# A nanobody against the ribosomal subunit interface protein of Flavobacteriales

A single phenylalanine sits among arginines, lysines and serines on a helical surface of the ribosomal subunit interface protein from Flavobacteriales. This protein is the target, and the binder is a nanobody (VHH). All structures and outcomes here are model predictions, and experiments could show something different.

Target sequence: MNISINAIHFRASSRLISFVKHRVASLKKYNSHMDSVKIFLRLENNHLKKNKISEIHVRLPGKNLIVRKRSETFEKSTSLAKSVLVKILAKSKQKLKSLKKD

Starting design: QVQLVESGGGLVQPGGSLRLSCAASGFTFSDYAMAWFRQAPGKEREGVSWLYPFDDETTYVDSVKDRFTISRHNANNTVYLQMNMLKPEDTAIYYCAATKDWSNIKSESDYDYWGQGTQVTVSS

The two are predicted to dock like this:
């Protein structure tokens, strides 16, 4: 599984990069057919406290999943986006099993 | 006022089971990482299990993997540690801990709130 992390218009610390990579790497536990995961970290130039965006792209055989979350930290945004992806991946796995049993 | 109160410790035979509880009050429970640490006699305190906020991902020290399960019940502000297949090596005081700074979840020094501890003794 290939993981790339792209910080857009800001310089991400090595601690942040390591955190994001570690959190996203565990997604393979929910779907072993995952080809790649791309993460885009964006800092919006506005007056809002919640200006840290984590956008996660998951490439699977036959489909791509994209989830984007915004919060006050990149760590929270990444964890919220991951939570949504885990639910999607678990649901897709269950549906695929049902179709195969038909 | 933040409080963490552990319960459920006791004496158990090797191979037995215990369920520890940690009741939390005085903070927004769902925003915190929760963890269990333990300290055996004459040893440094060590992390046992960690629970991330939001996605509820769990991680464990290798020696308890597949035997212990951390979980939380947000409605009751309670964290649990289900301990199965207990060994004499698991004998320790078990502490519940919480942090809002969970970017390095395994770092003991990042935990702001601690319970008093509950004794677990595994002996034949």
């Amino acid at each position: 599984m290939n993981i790339s992390i792209n910080a857009i218009h800001f310089r991400a610390s090595s601690r942040l990069i390591s955190f994001v990579k570690h959190r996203v790497a565990s997604l393979k536990k929910y779907n072993s057919h995952m080809d790649s995961v791309k993460i885009f970290l964006r800092l919006e130039n506005n007056h809002l406290k919640k200006n840290k965006i984590s956008e996660i792209h998951v490439r699977l055989p036959g489909k791509n999943l994209i989830v984007r979350k915004r919060s006050e930290t990149f760590e929270k945004s990444t964890s919220l986006a991951k939570s949504v992806l885990v639910k999607i991946l678990a649901k897709s796995k269950q549906k695929l099993k049902s179709l195969k049993k038909d | 006022q933040v409080q963490l109160v552990e319960s459920g410790g006791g004496l158990v035979q090797p191979g037995g089971s215990l369920r520890l509880s940690c009741a939390a009050s005085g903070f927004t429970f769902s925003d915190y990482a929760m963890a269990w640490f333990r300290q055996a006699p004459g040893k440094e305190r060590e992390g046992v299990s960690w629970l991330y906020p939001f996605d509820d991902e769990t991680t464990y020290v290798d020696s308890v993997k597949d035997r212990f399960t951390i979980s939380r019940h947000n409605a009751n502000n309670t964290v649990y540690l289900q301990m199965n297949m207990l060994k004499p090596e698991d004998t320790a005081i078990y502490y519940c801990a919480a942090t809002k700074d969970w970017s390095n979840i395994k770092s003991e020094s990042d935990y702001d709130y601690w319970g008093q501890g509950t004794q677990v003794t595994v002996s034949s």

Residues are numbered sequentially along each chain, not by an antibody scheme. At the start, the binder's CDR2 loop faces target R23, S26, K76, L80, K82 and S83, while CDR3 reaches target R15, F19, E75, K76 and S79. Each trial mutates the working design, the best design so far, and is compared with it.

## Trial 1: D55E and S103G

Binder D55 in CDR2 forms a salt bridge with target R23 and rests against S83, while binder S103 in CDR3 hydrogen-bonds to target R15. Together, D55E and S103G are predicted to reduce affinity, and both are dropped.

The variant has no reliable pose. A longer acid may misplace the charge, or glycine may loosen the loop, but the two effects cannot be separated.

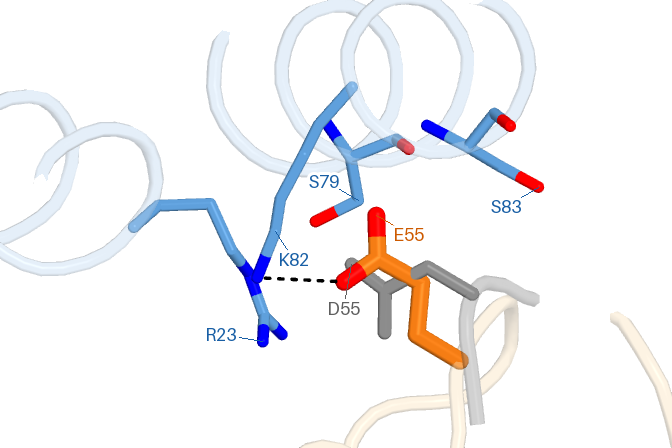
D55E, with the old side chain in gray, the new one in orange, and target R23, S79, K82 and S83 in blue. Here and below, any dashes link polar atoms that lie close in one sampled model; the text counts only contacts that most of the models share.

## Trial 2: S103Q

S103Q replaces the binder serine that hydrogen-bonds to target R15 with a longer amide. The mutation weakens the modelled interaction, so serine stays.

No dependable pose emerges. Glutamine can also form hydrogen bonds, but it may hold its polar group at the wrong distance.

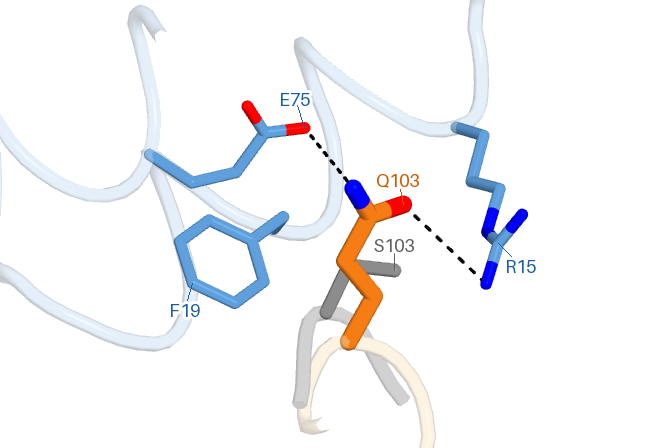
S103Q beside target R15, F19 and E75.

## Trial 3: Y52Q

Binder Y52 in CDR2 lies against target R23, and Y52Q swaps its ring for a flexible amide. The result is a predicted loss of affinity, and the starting design stands.

The variant cannot be placed with confidence. Aromatic rings pair well with arginine's flat, charged end, so losing that pairing is a plausible cause.

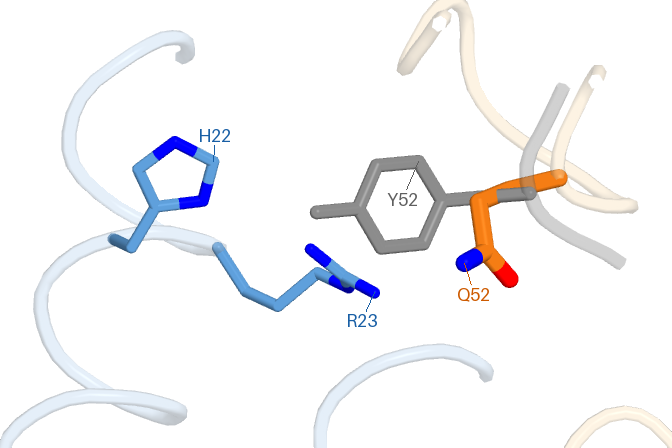
Y52Q beside target H22 and R23.

## Trial 4: F54Y

F54Y adds a hydroxyl to the CDR2 ring that sits against target K76 and L80. The variant is expected to associate more readily than the starting design, and it becomes the working design.

Binder Y54 keeps both contacts and adds target S79. Tyrosine probably suits this mixed surface, offering a ring to the leucine and the lysine's carbon chain, and a hydroxyl to the polar surroundings.

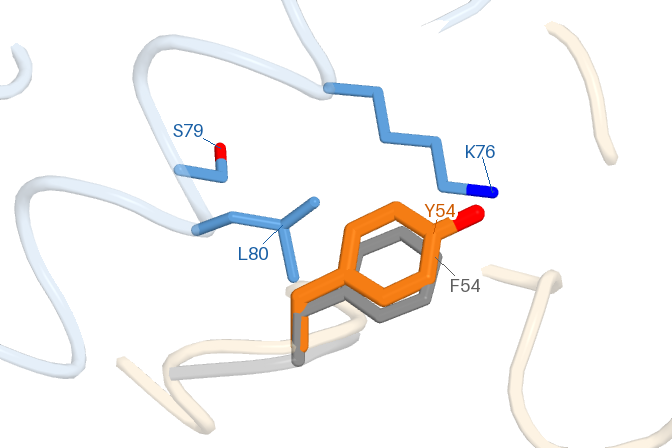
F54Y with target K76, S79 and L80.

## Trial 5: Y54H

Y54H puts a smaller, more polar ring where binder Y54 meets target K76, S79 and L80. With this mutation, the computed association deteriorates sharply, and tyrosine stays.

There is no trustworthy pose to inspect. Histidine may offer too little hydrophobic surface for the patch around target L80.

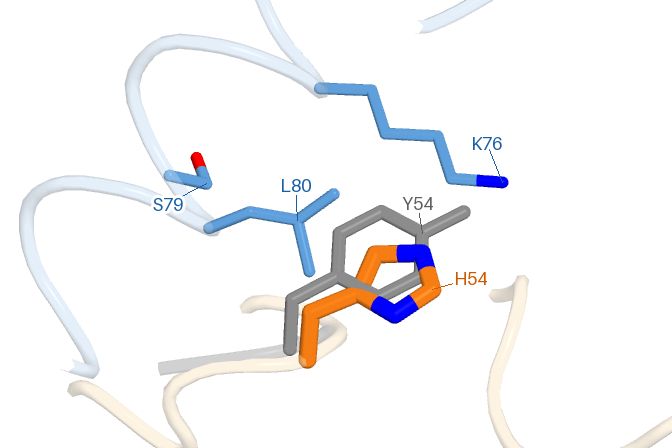
Y54H laid onto the earlier design's pose, with target K76, S79 and L80.

## Trial 6: S103Y

In the working design, binder S103 only grazes target R15, F19 and E75, and S103Y gives it a much larger side chain. Predicted affinity is about the same, so the mutation is not adopted.

The tyrosine presses against all three residues and hydrogen-bonds to E75. Elsewhere, binder D101 gains a salt bridge with target R15, while binder W102 loses its packing against target K76. The gains may be offset by the cost of rearranging the loop.

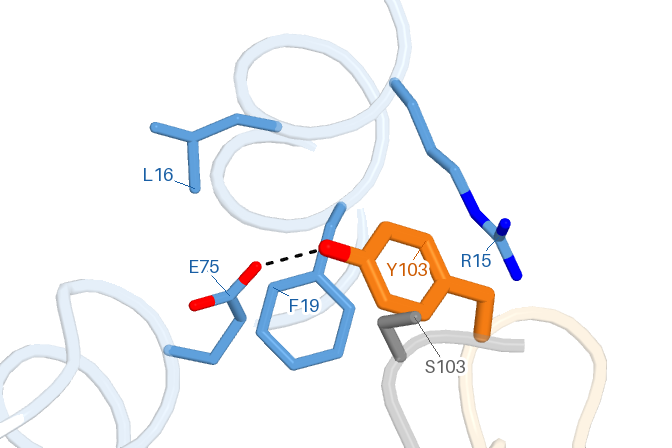
S103Y with target R15, L16, F19 and E75.

## Trial 7: Y52W

Y52W enlarges the binder ring that rests on target R23. In the modelled complex, this is a strongly affinity-reducing change, and it is discarded.

The variant's placement is uncertain. Tryptophan generally pairs well with arginine, so the trouble may be its bulk or the missing hydroxyl.

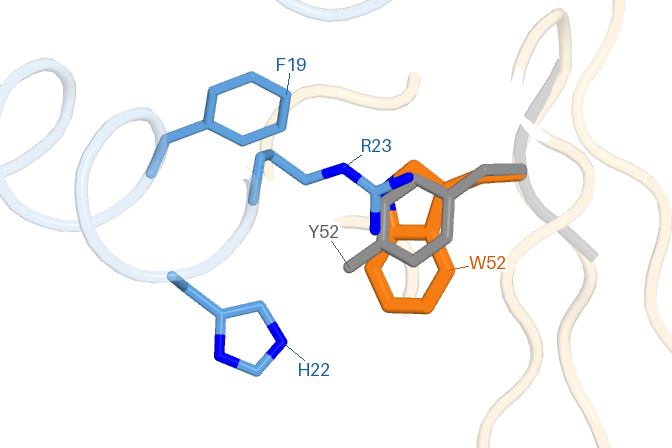
Y52W near target F19, H22 and R23.

## Trial 8: D31K and Y54V

D31K reverses the charge of a CDR1 residue that brushes target K76, and Y54V removes the binder ring lying against target K76, S79 and L80. The pair greatly weakens the predicted interaction, and neither mutation is kept.

No reliable pose is found. Lysine could be repelled by target K76, and valine could be too short to cover the patch, but either might account for the result.

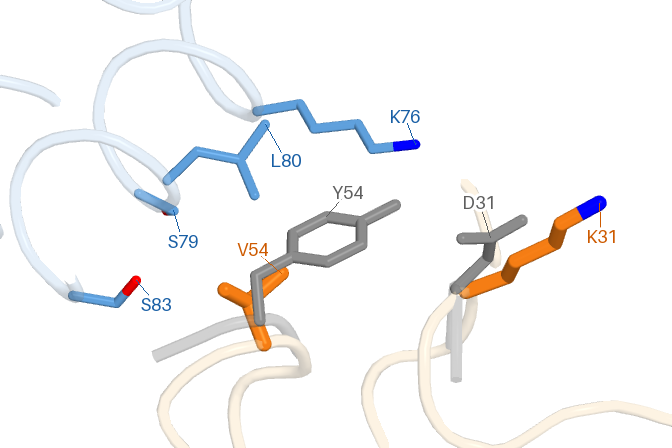
Y54V and D31K with target K76, S79, L80 and S83.

## Trial 9: Y52S

Y52S keeps a hydroxyl at binder position 52 but removes the ring that contacts target R23. The variant shows a large loss of computed affinity, and Y52 remains.

Its contacts cannot be assigned with confidence. A hydroxyl on so short a side chain is apparently no substitute for tyrosine's reach and flat face.

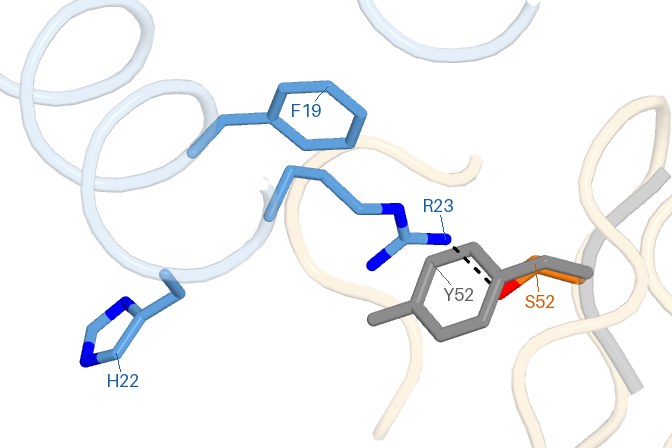
Y52S near target F19, H22 and R23.

## Trial 10: Y54E

Y54E places an acid where binder Y54 touches target K76, S79 and L80. This variant is predicted to associate far less readily than the working design and is set aside.

No settled pose supports a salt bridge with K76. A large ring probably serves this patch better than an opposite charge does.

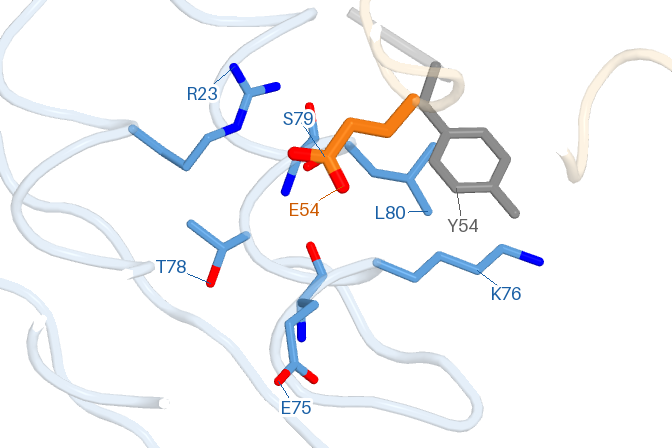
Y54E laid onto the earlier design's pose, with target residues including K76, S79 and L80.

## Trial 11: W102L

Binder W102 in CDR3 spreads over target F19, E75, K76 and S79, and W102L replaces it with a smaller, aliphatic residue. With W102L, the modelled association improves, and the mutation joins Y54 in the working design.

Leucine packs against F19 alone, so the contacts do not explain the gain. Perhaps hydrophobic contact with F19 is what matters most, and tryptophan's bulk is awkward to accommodate.

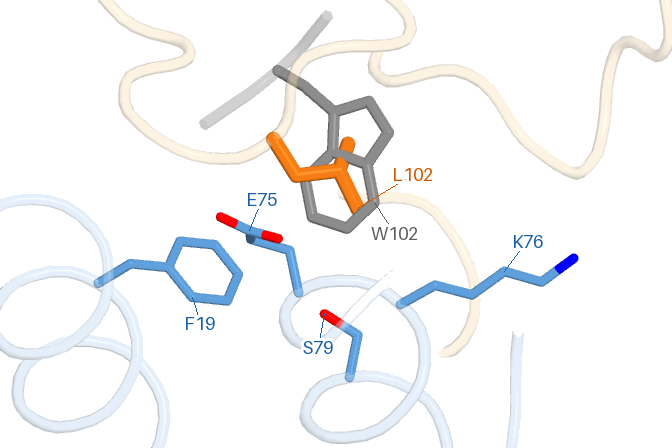
W102L with target F19, E75, K76 and S79.

## Trial 12: S103R

Binder S103 now lies against target R15 and hydrogen-bonds to it, and S103R introduces a long, positive side chain there. Computed affinity is roughly retained, and the working design is unchanged.

The arginine contacts target R15 and E75, but it loses the hydrogen bond and brings its charge close to that of R15. Added packing and repulsion may cancel.

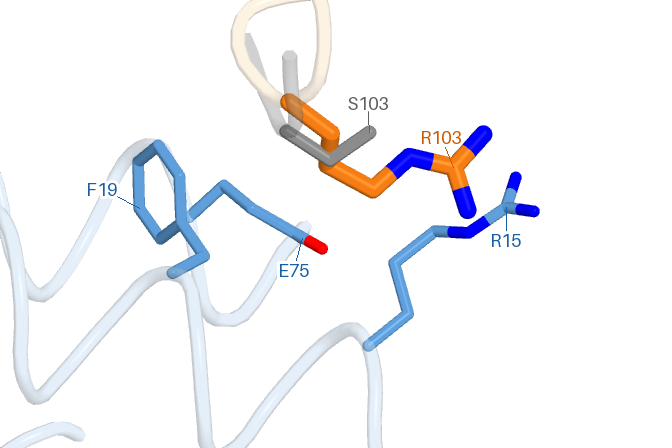
S103R beside target R15, F19 and E75.

## Trial 13: D55S

Binder D55 now forms salt bridges with target R23 and K82 and sits against K82 and S83. D55S, which removes its charge, is predicted to be a strongly affinity-reducing change and is rejected.

The variant lacks a dependable pose. The carboxylate probably anchors CDR2 to the two basic residues, which neutral serine cannot do as well.

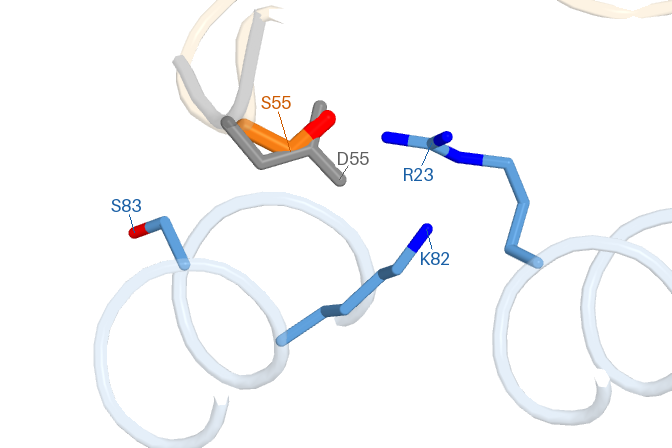
D55S laid onto the earlier design's pose, with target R23, K82 and S83.

## Trial 14: Y52R

Y52R replaces the binder tyrosine on target R23 with another arginine. It weakens the computed interaction greatly, so tyrosine is retained.

No pose can be trusted here. Repulsion from R23 may contribute, but neutral glutamine, tryptophan and serine also fare poorly, which suggests a specific fit for tyrosine.

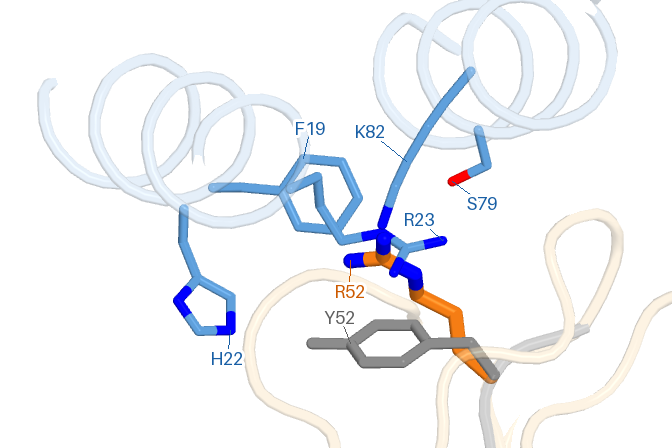
Y52R laid onto the earlier design's pose, with target F19, H22, R23, S79 and K82.

## Trial 15: S103E and D110G

S103E adds an acid where binder S103 contacts and hydrogen-bonds to target R15, while D110G removes a CDR3 acid that only skims the same arginine. The outcome is a predicted affinity loss, and neither mutation is carried forward.

Binder E103 lies against target R15 and F19 and forms a salt bridge with R15, but it also approaches the negative target E75. Binder G110 makes no lasting contact. Repulsion from E75 is one possible cause, though this trial alone cannot separate the mutations.

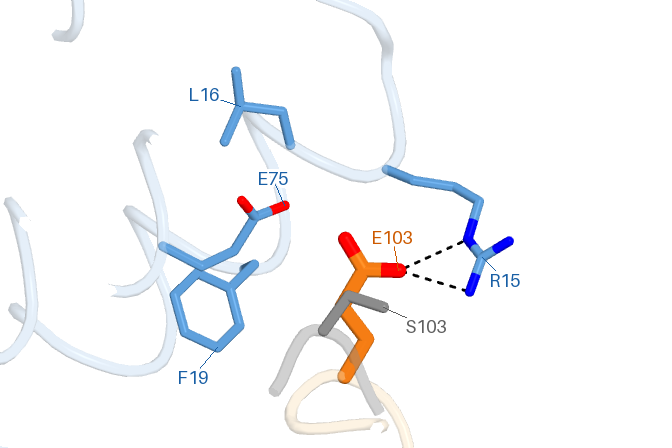
S103E with target R15, L16, F19 and E75.

## Trial 16: S103D

S103D puts a shorter acid in place of the binder serine that touches and hydrogen-bonds to target R15. The variant is expected to associate much less readily than the working design, and serine stays.

Aspartate keeps the packing and forms a salt bridge with R15, so the contacts leave the large loss unexplained. The cost of stripping water from a carboxylate so near the backbone may exceed what the bridge returns.

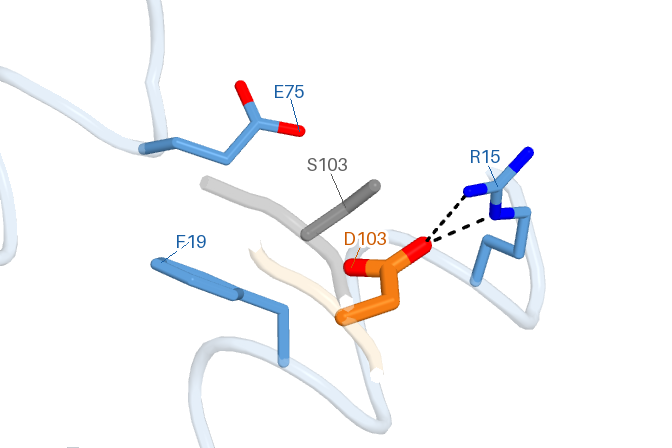
S103D beside target R15, F19 and E75.

## Trial 17: S103E

S103E now comes alone, replacing the serine hydrogen-bonded to target R15 while binder D110 stays in place. The predicted association deteriorates, and the mutation is dropped.

Glutamate again rests on R15 and forms a salt bridge with it while sitting near target E75. D110G is therefore not needed for a loss. A spot flanked by both charges seems a poor home for an acid.

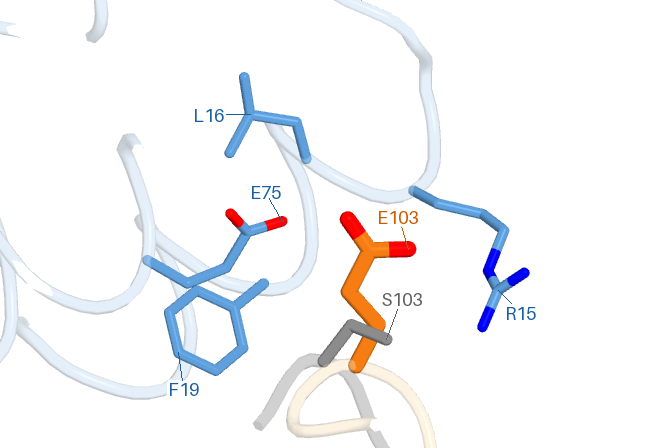
S103E near target R15, L16, F19 and E75.

## Trial 18: D101N and L102F

D101N neutralizes a CDR3 residue that forms a salt bridge with target R15 in the working design, and L102F puts a ring where binder L102 meets target F19. The double mutation is predicted to enhance affinity, and both changes enter the working design.

Binder N101 keeps only a faint contact with R15, while binder F102 packs against target F19 and E75. Phenylalanine may supply aromatic contact without tryptophan's bulk, but neither mutation is tested alone, so neither can take the credit.

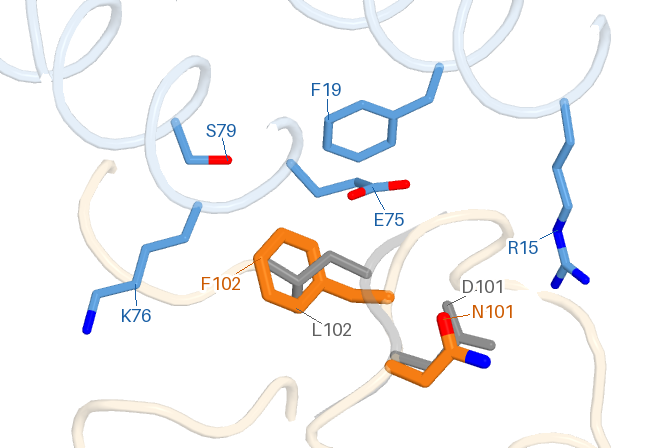
L102F and D101N with target R15, F19, E75, K76 and S79.

## Trial 19: S103T

Binder S103 now hydrogen-bonds to target R15 and rests against E75, and S103T adds a methyl group while keeping the hydroxyl. Predicted affinity improves over the working design, and the mutation is kept.

Threonine contacts target R15, F19 and E75, and its hydrogen bond goes to E75. Its small, branched side chain probably fills space near F19 without adding charge or crowding the loop.

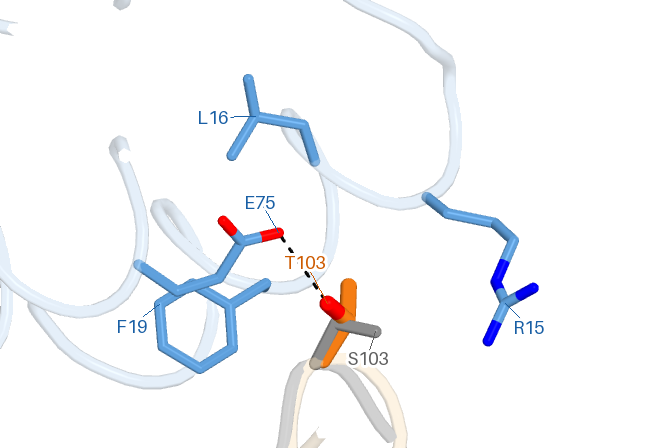
S103T with target R15, L16, F19 and E75.

## The design with F54Y, D101N, W102F and S103T

The best design overall is the one from trial 19, which differs from the start by F54Y, D101N, W102F and S103T. It is predicted to bind far better than the starting design, and its interface is modelled with confidence.

Final design: QVQLVESGGGLVQPGGSLRLSCAASGFTFSDYAMAWFRQAPGKEREGVSWLYPYDDETTYVDSVKDRFTISRHNANNTVYLQMNMLKPEDTAIYYCAATKNFTNIKSESDYDYWGQGTQVTVSS

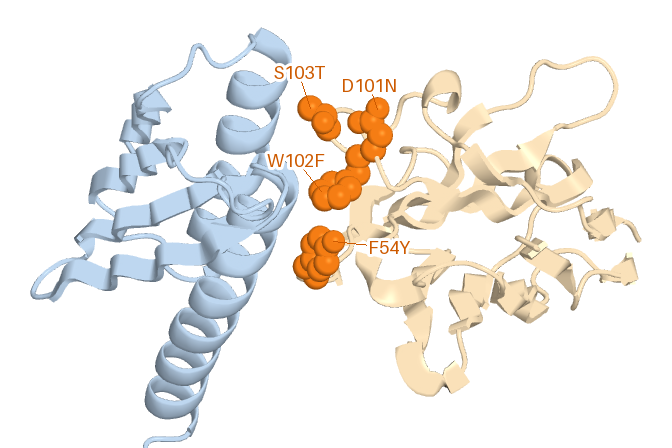
The whole final complex, with the target in pale blue, the binder in pale orange and the side chains that differ from the start as orange spheres.

## What this target wants from a binder

In CDR2, the predictions favor two tyrosines and two acids. Binder Y52 rests on target R23, and binder Y54 covers target K76, S79 and L80, with a backbone hydrogen bond to S83. Binder D55 and E57 each form salt bridges with target R23 and K82, and E57 also hydrogen-bonds to target S26, although no trial tests its importance.

In CDR3, they favor a hydrophobic residue smaller than tryptophan at position 102, against target F19: leucine or, better still, phenylalanine together with N101. Position 103 does best with threonine, which is small, neutral and able to hydrogen-bond. In the final model, binder D31 and D110 add salt bridges to target K76 and R15 respectively, though neither is tested alone.

The predictions argue against replacing Y52, putting histidine or an acid at position 54, removing the charge at 55, or placing glutamine or an acid at 103. Although the site is rich in positive charge, a new salt bridge or a larger contact area does not by itself improve predicted binding.